A proline on a helix, close to two methionines and a leucine, marked the binding site on the target, a DUF3768 domain-containing protein from Rhodobacterales. A neighbouring strand offered backbone groups for hydrogen bonding. The starting design was a 68-residue minibinder with four strands and a helix. All structures and binding effects described here were inferred by computation, not measured.

Target sequence: MALFQCNTCGASKEVETGIVEVCANCGSAKVVNLTVQAEQIAKANDAFRAAIICGGHPTYKGRVVCSQGVAAEGPEFMTMAQLQVAGFADFNKDNDPHGDHSMASVQVCGKTVWWKFDLYDESYEFGADDPLDDDSTRRVLTLLFPNEY

Starting binder: GTEYTLTIRYRNPDGTVDEVPVTLTVVDEDGMYIMVIVGIVPESERADVRDKIPAATEIEFEVLSVRN

Predicted starting complex, target first:
């Protein structure tokens, strides 16, 4: 199954097999396979997280940041939180309904820490234009407590 | 920014205990804390540590130094 969406009119269509190249609603050729896009974003997100303890990923550029509350727990807590996020793999339909591995929670020293990705342009000022263009995309992975959301 | 040098001590599934030194750099940029772990671990060993720590138990830390 794959979900296609028209970038011109927003119409979507789910198909069992094959490719939607032209929007049946408006005739536009600007049709995106959202299922494949989410899968590719998920792979990049996973690789970015896995590279945290290695000083970052050479291809998927970005930053790892945390809230003041998380930072106030100290260096041991900040390090453990990053290790738990780097190793997280327990995605399912309930916690990852879009399939892009963009957010979840981990347990760190008995506390719940949320993490989430936001994808930006090169200047970190606006959202990424093409999340699959590695050269122009910047990731911000934020670690925070639930009460700081 | 602040630079922490710390040791991660952990127990592997086979019961052995390993220790890995790391450096955590934290920069406060307008209330957002940018964190970078720059391992003291040689590049050839980083993948092994990355795979072992998620499976490990009894993870402990010792802060060795703090620099501003």

Each candidate made swaps in the baseline, the best binder up to that point, and the swaps were carried forward only if it came out ahead.

The first candidate combined p.Leu24Ser and p.Pro54Trp. Second-strand Leu24 had rested on target Pro75 and Met78, and helical Pro54 on target Gly87. The predicted loss was large. No reliable binding pose emerged, perhaps because serine removed nonpolar packing or tryptophan crowded the site.

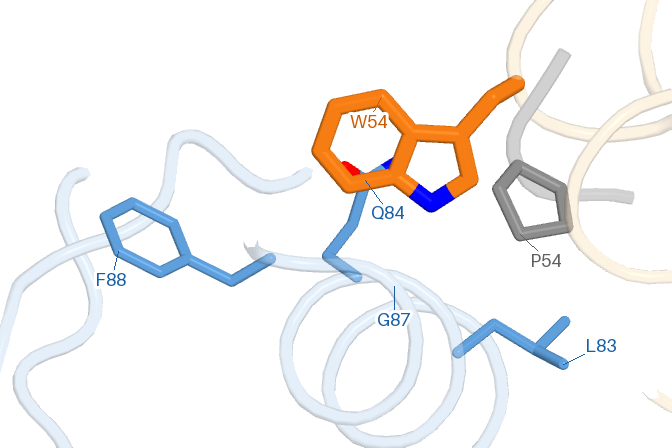
The p.Pro54Trp swap, old side chain gray and new orange, with target Leu83, Gln84, Gly87 and Phe88 in blue. Here and below, any dashes link polar atoms that lie close in one sampled model; the description keeps to bonds found in a majority of the models.

Next came p.Leu24Asn, p.Gly31Val and p.Tyr33Gln. Besides Leu24, these replaced a loop glycine that grazed target Gln68 and a third-strand tyrosine that shared a backbone hydrogen bond with target Cys66 and lay against Cys66, Ser67, Gln68 and Ala71. The candidate came out far behind in the prediction. It too lacked a reliable pose, making polarity at position 24 a shared but unproven suspect.

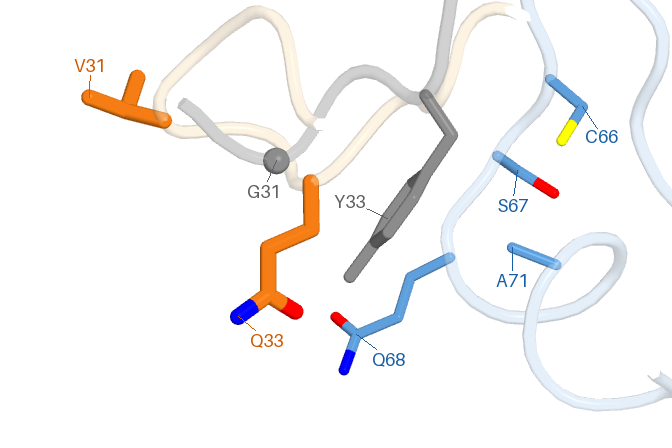
The p.Tyr33Gln and p.Gly31Val swaps, overlaid on the earlier pose beside target Cys66, Ser67, Gln68 and Ala71.

Another candidate carried p.Ile34Tyr, p.Met35Asn and p.Phe61Tyr. Ile34 had touched target Arg63 and Val65, while Met35 paired its backbone with target Val64 and contacted Val65, Cys66, Met78 and Gln82. Fourth-strand Phe61 had covered target Glu76, Thr79, Met80 and Leu83. A predicted loss followed. The binder shifted, Tyr34 paired with target Cys66, and Asn35 made little contact. Losing methionine's nonpolar reach may have contributed.

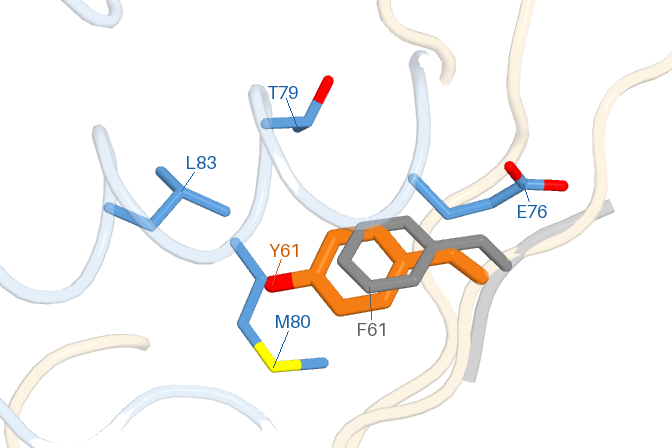
The p.Phe61Tyr swap with target Glu76, Thr79, Met80 and Leu83.

The single swap p.Tyr33Lys replaced the ring lying against target Cys66, Ser67, Gln68 and Ala71. It brought a large predicted gain and entered the baseline. Lys33 only brushed the target, but the binder moved: Met35 took over the backbone bond to target Cys66, and Val22 reached target Ile53. The benefit probably arose from this repositioning.

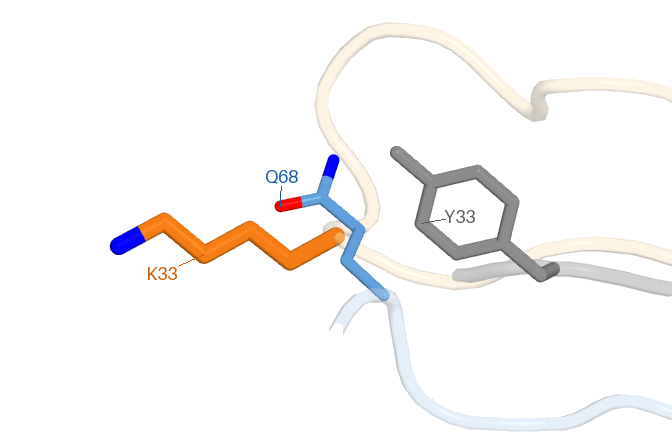
The p.Tyr33Lys swap near target Gln68, with the old binder overlaid on the new pose.

With p.Val36Glu, a charge replaced a third-strand valine that scarcely met target Arg63, Val64 and Val65. This candidate fell behind in the prediction. Glu36 only skimmed target Gly55, and Lys33 replaced Met35 as the partner of target Cys66. Glutamate's weaker preference for strands may have mattered.

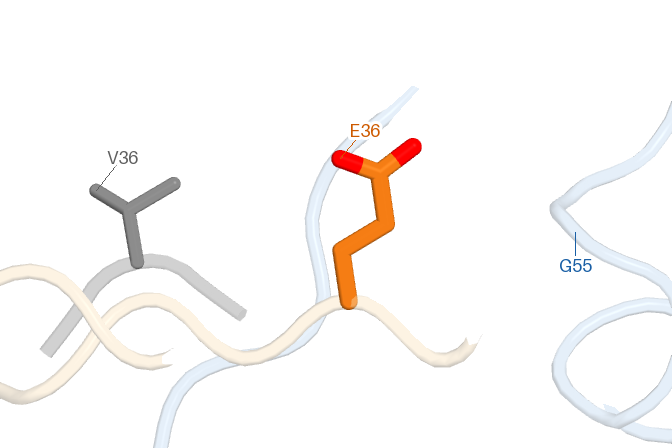
The p.Val36Glu swap beside target Gly55.

In the binder's helix, p.Pro54Leu changed a residue that now had no consistent target contact. The prediction was essentially unchanged. Leu54 reached target Gly87, and the pairing with target Cys66 again moved to Lys33, so that shift did not always mean a net loss.

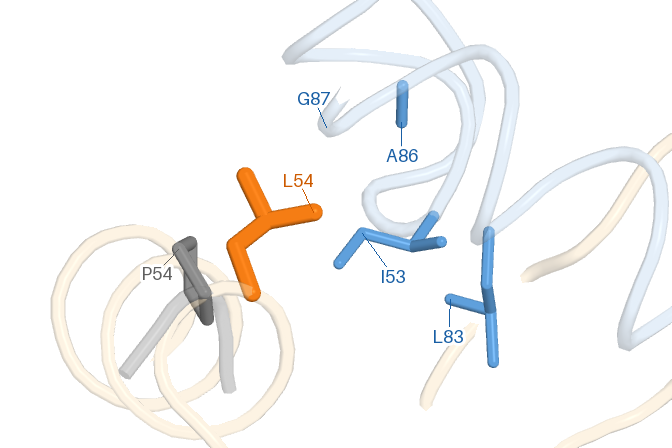
The p.Pro54Leu swap with target Ile53, Leu83, Ala86 and Gly87.

On the first strand, p.Ile8Thr altered a side chain resting on target Thr79. The result was a large predicted loss. Thr8 held no lasting contact and the pose shifted, suggesting that threonine was too short or too polar.

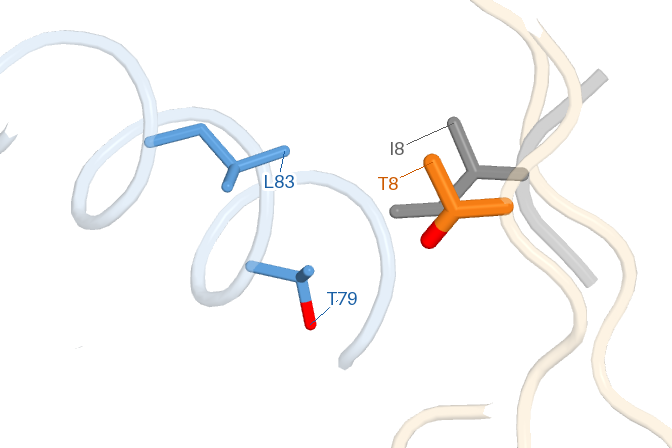
The p.Ile8Thr swap with target Thr79 and Leu83.

The fourth strand received p.Phe61Val and p.Val63Leu. Phe61 had contacted target Glu76, Thr79 and Met80, and Val63 only Glu76. The pair came out ahead in the prediction and joined the baseline. Val61 gave up target Met80, Leu63 added target Pro75, and binder Ile8 and Ile40 reached target Leu83 and Gly55, respectively. Redistributing bulk may have seated the sheet better, though neither swap was tested alone.

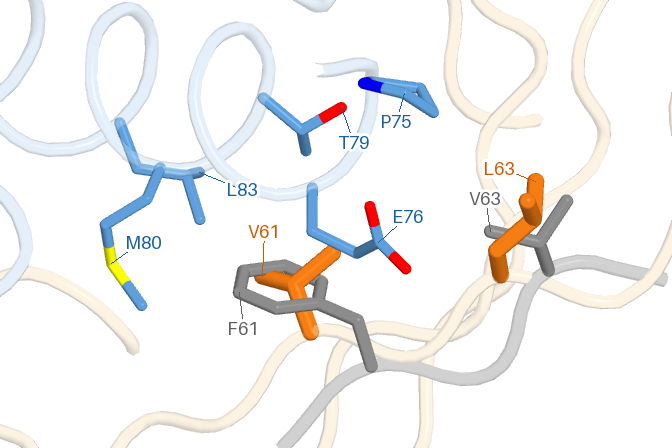
The p.Phe61Val and p.Val63Leu swaps with target Pro75, Glu76, Thr79, Met80 and Leu83.

The swaps p.Lys33Gly and p.Glu62Gln changed marginal contacts, Lys33 near target Ser67 and Gln68, and Glu62 near target Glu76. The candidate drew level in the prediction. Gly33 formed a backbone hydrogen bond with target Gln68, and Gln62 stayed peripheral. The lysine side chain itself thus seemed dispensable.

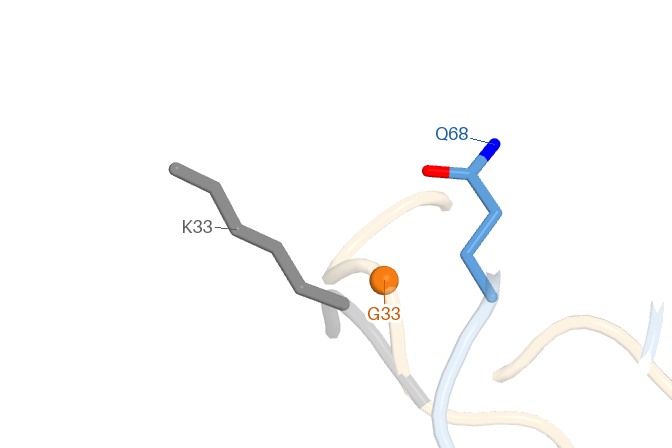
The p.Lys33Gly swap beside target Gln68.

The reversal p.Lys33Tyr again replaced the lysine that brushed target Ser67 and Gln68. It produced a predicted loss. Tyr33 recovered its packing and its bond to target Cys66, while Met35 returned to target Val64. In this background, the ring's contacts apparently did not repay the rearrangement.

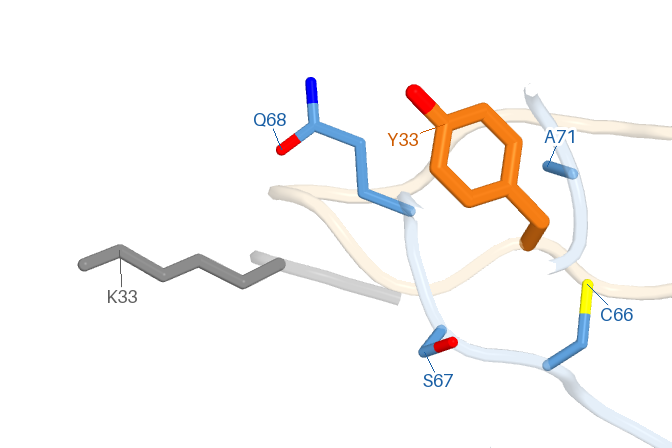
The p.Lys33Tyr swap with target Cys66, Ser67, Gln68 and Ala71.

A further candidate paired p.Ile8Val with p.Glu62Tyr. Ile8 had bridged target Thr79 and Leu83, whereas Glu62 hardly met target Glu76. It came out behind in the prediction. Val8 retained only Leu83 and Tyr62 remained marginal, so shortening position 8 was the likelier cause.

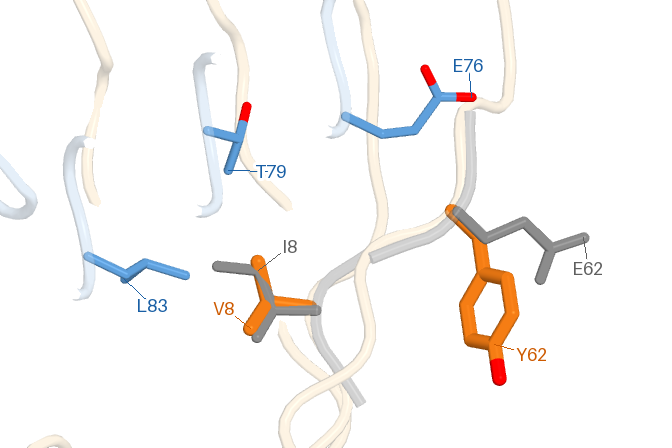
The p.Ile8Val and p.Glu62Tyr swaps with target Glu76, Thr79 and Leu83.

The swap p.Ile59Thr put a hydroxyl where the fourth strand met target Met80. The prediction held about steady. Thr59 preserved that contact, possibly through its methyl group, although binder Glu29 lost a salt bridge to target Arg63.

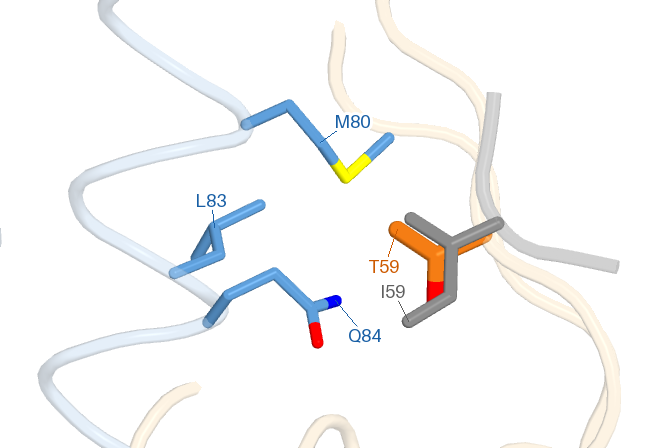
The p.Ile59Thr swap with target Met80, Leu83 and Gln84.

Then p.Leu6Glu, p.Gly39Tyr and p.Ile40Tyr were combined. First-strand Leu6 had lain on target Pro75 and Glu76, third-strand Gly39 had skirted target Ile52 through Gly55 and Gln82, and loop residue Ile40 had touched target Gly55. A large predicted loss resulted. The binder could not be placed reliably; repulsion from target Glu76 and crowding by the rings were both plausible causes.

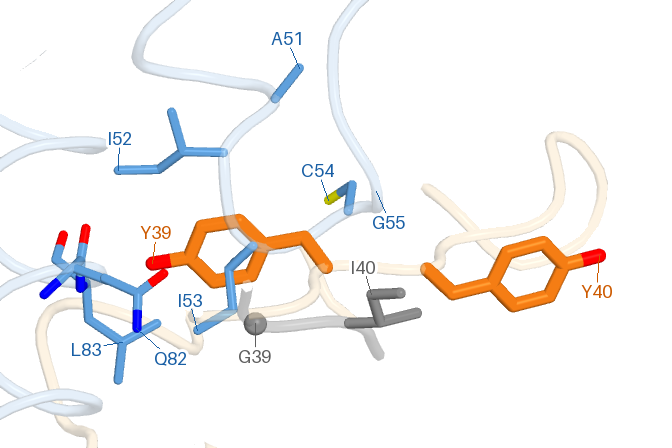
The p.Gly39Tyr and p.Ile40Tyr swaps, overlaid on the earlier pose near target Ala51 through Gly55, Gln82 and Leu83.

In the candidate with p.Met32Lys, p.Ile34Leu and p.Ile40Val, Met32 had lacked a stable partner, Ile34 had touched target Val65, and Ile40 target Gly55. Neither gain nor loss was predicted. Lys32 stayed free, Leu34 kept Val65 and Val40 loosened its contact, consistent with tolerance for conservative or noncontacting changes.

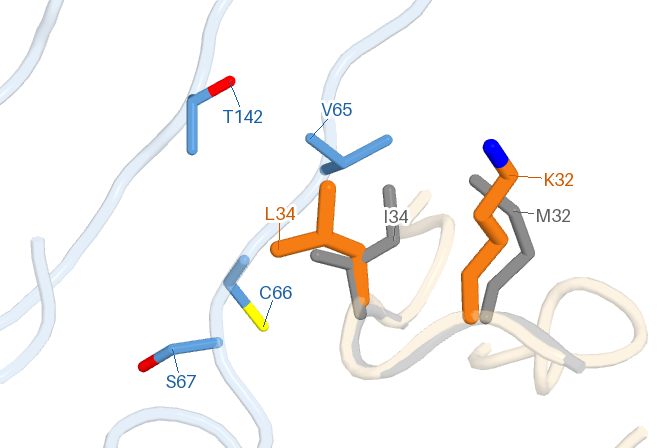
The p.Ile34Leu and p.Met32Lys swaps with target Val65, Cys66, Ser67 and Thr142.

Another combination was p.Val22Tyr, p.Ile37Tyr and p.Glu60Met. Second-strand Val22 had met target Ile53, and Glu60 had grazed target Met80. Third-strand Ile37 had paired with target Val64 and packed against Val64, Cys66 and Gln82. The prediction put this candidate behind. Tyr22 hydrogen-bonded to target Gln82, but Tyr37 nearly left the interface, which may have outweighed that bond.

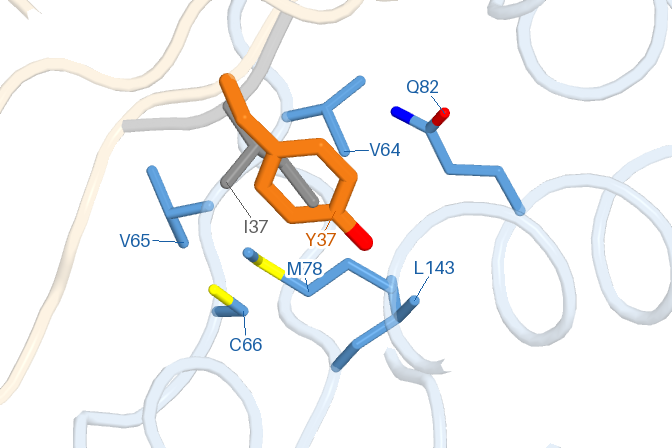
The p.Ile37Tyr swap with target Val64, Cys66, Met78 and Gln82.

The swaps p.Tyr4Val, p.Met32Asn and p.Gly39Val replaced a first-strand ring on target Pro75, the unengaged methionine and the glycine near target Ile53. This candidate landed far behind in the prediction. Val4 still touched Pro75, and Val39 met target Ile53, which lost its backbone bond to binder Val41. A branched residue at 39 may have wedged the chains apart, though the missing ring could also have mattered.

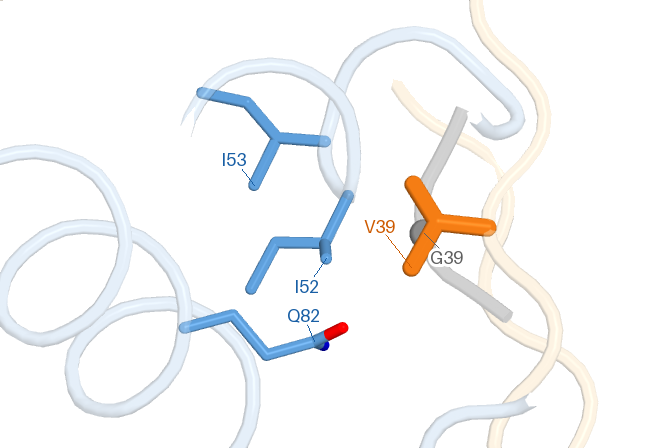
The p.Gly39Val swap with target Ile52, Ile53 and Gln82.

Tested alone, p.Ile37Tyr removed the isoleucine from target Val64, Cys66 and Gln82. A loss was predicted. Tyr37 packed against target Ile52, Ile53, Thr79 and Gln82 and hydrogen-bonded to Met78 and Thr79, but binder Met35 lost its pairing with target Cys66. The ring seemed to fit only by displacing the binder.

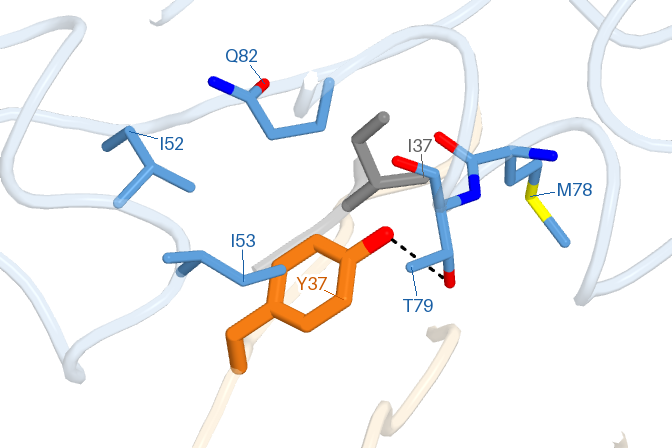
The p.Ile37Tyr swap with target Ile52, Ile53, Met78, Thr79 and Gln82.

The next candidate joined p.Lys33Tyr, p.Gly39Pro and p.Pro54Leu. Lys33 had brushed target Ser67 and Gln68, Gly39 had skirted the target loop around Cys54, and Pro54 had lacked a regular partner. It came out ahead in the prediction and became the baseline. In a shifted pose, Tyr33 paired with target Cys66, Pro39 met target Cys54, and Leu54 nestled among target Ala50, Ile53 and Ala86. Since Tyr33 alone had lost ground and Leu54 had been neutral on an earlier baseline, the gain probably depended on Pro39 or on the combination.

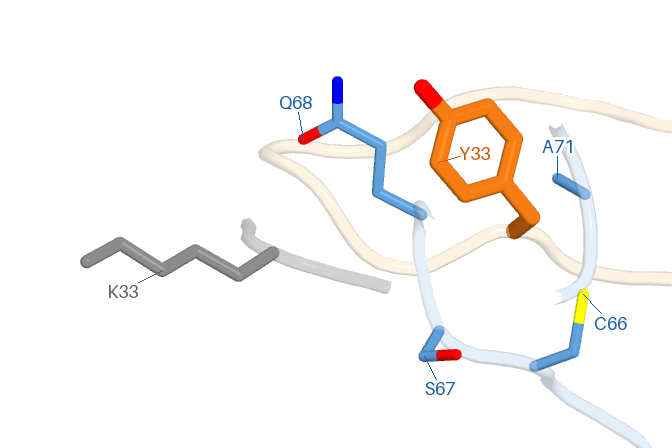
The p.Lys33Tyr swap with target Cys66, Ser67, Gln68 and Ala71, the old binder overlaid on the new pose.

That candidate was the best overall, far ahead of the start in the prediction and with a confidently modelled interface. It carried p.Gly39Pro, p.Pro54Leu, p.Phe61Val and p.Val63Leu, with position 33 back at tyrosine.

Final binder: GTEYTLTIRYRNPDGTVDEVPVTLTVVDEDGMYIMVIVPIVPESERADVRDKILAATEIEVELLSVRN

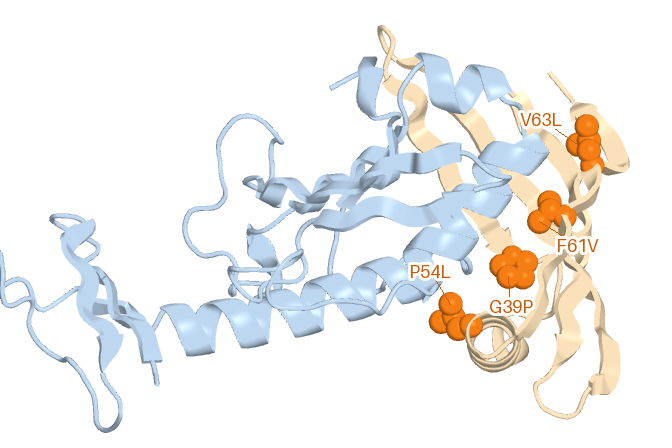
The final complex, target pale blue and binder pale orange, with side chains that differ from the start as orange spheres.

Overall, the predictions favored a binder that paired backbones with the target strand and laid nonpolar side chains over the adjacent helix. Binder Tyr33, Met35 and Ile37 made backbone bonds to target Cys66, Val64 and Gly55, respectively. Methionine at 35 and isoleucine at 37 remained the preferred side chains, whereas the best choice at 33 depended on the other swaps. Binder Tyr4, Leu6, Leu24, Val26 and Leu63 covered target Pro75 and Met78, and a full-length isoleucine at 8 reached target Leu83. Valine at 61 was favored together with leucine at 63, and proline at 39 together with leucine at 54 and tyrosine at 33, while position 59 tolerated threonine.

The predictions argued against threonine at binder position 8, glutamate at 36 and tyrosine at 37. Less certainly, because the swaps came in groups, they also disfavored polar residues at 6, 24 and 35, valine at 8, and valine or tyrosine at 39.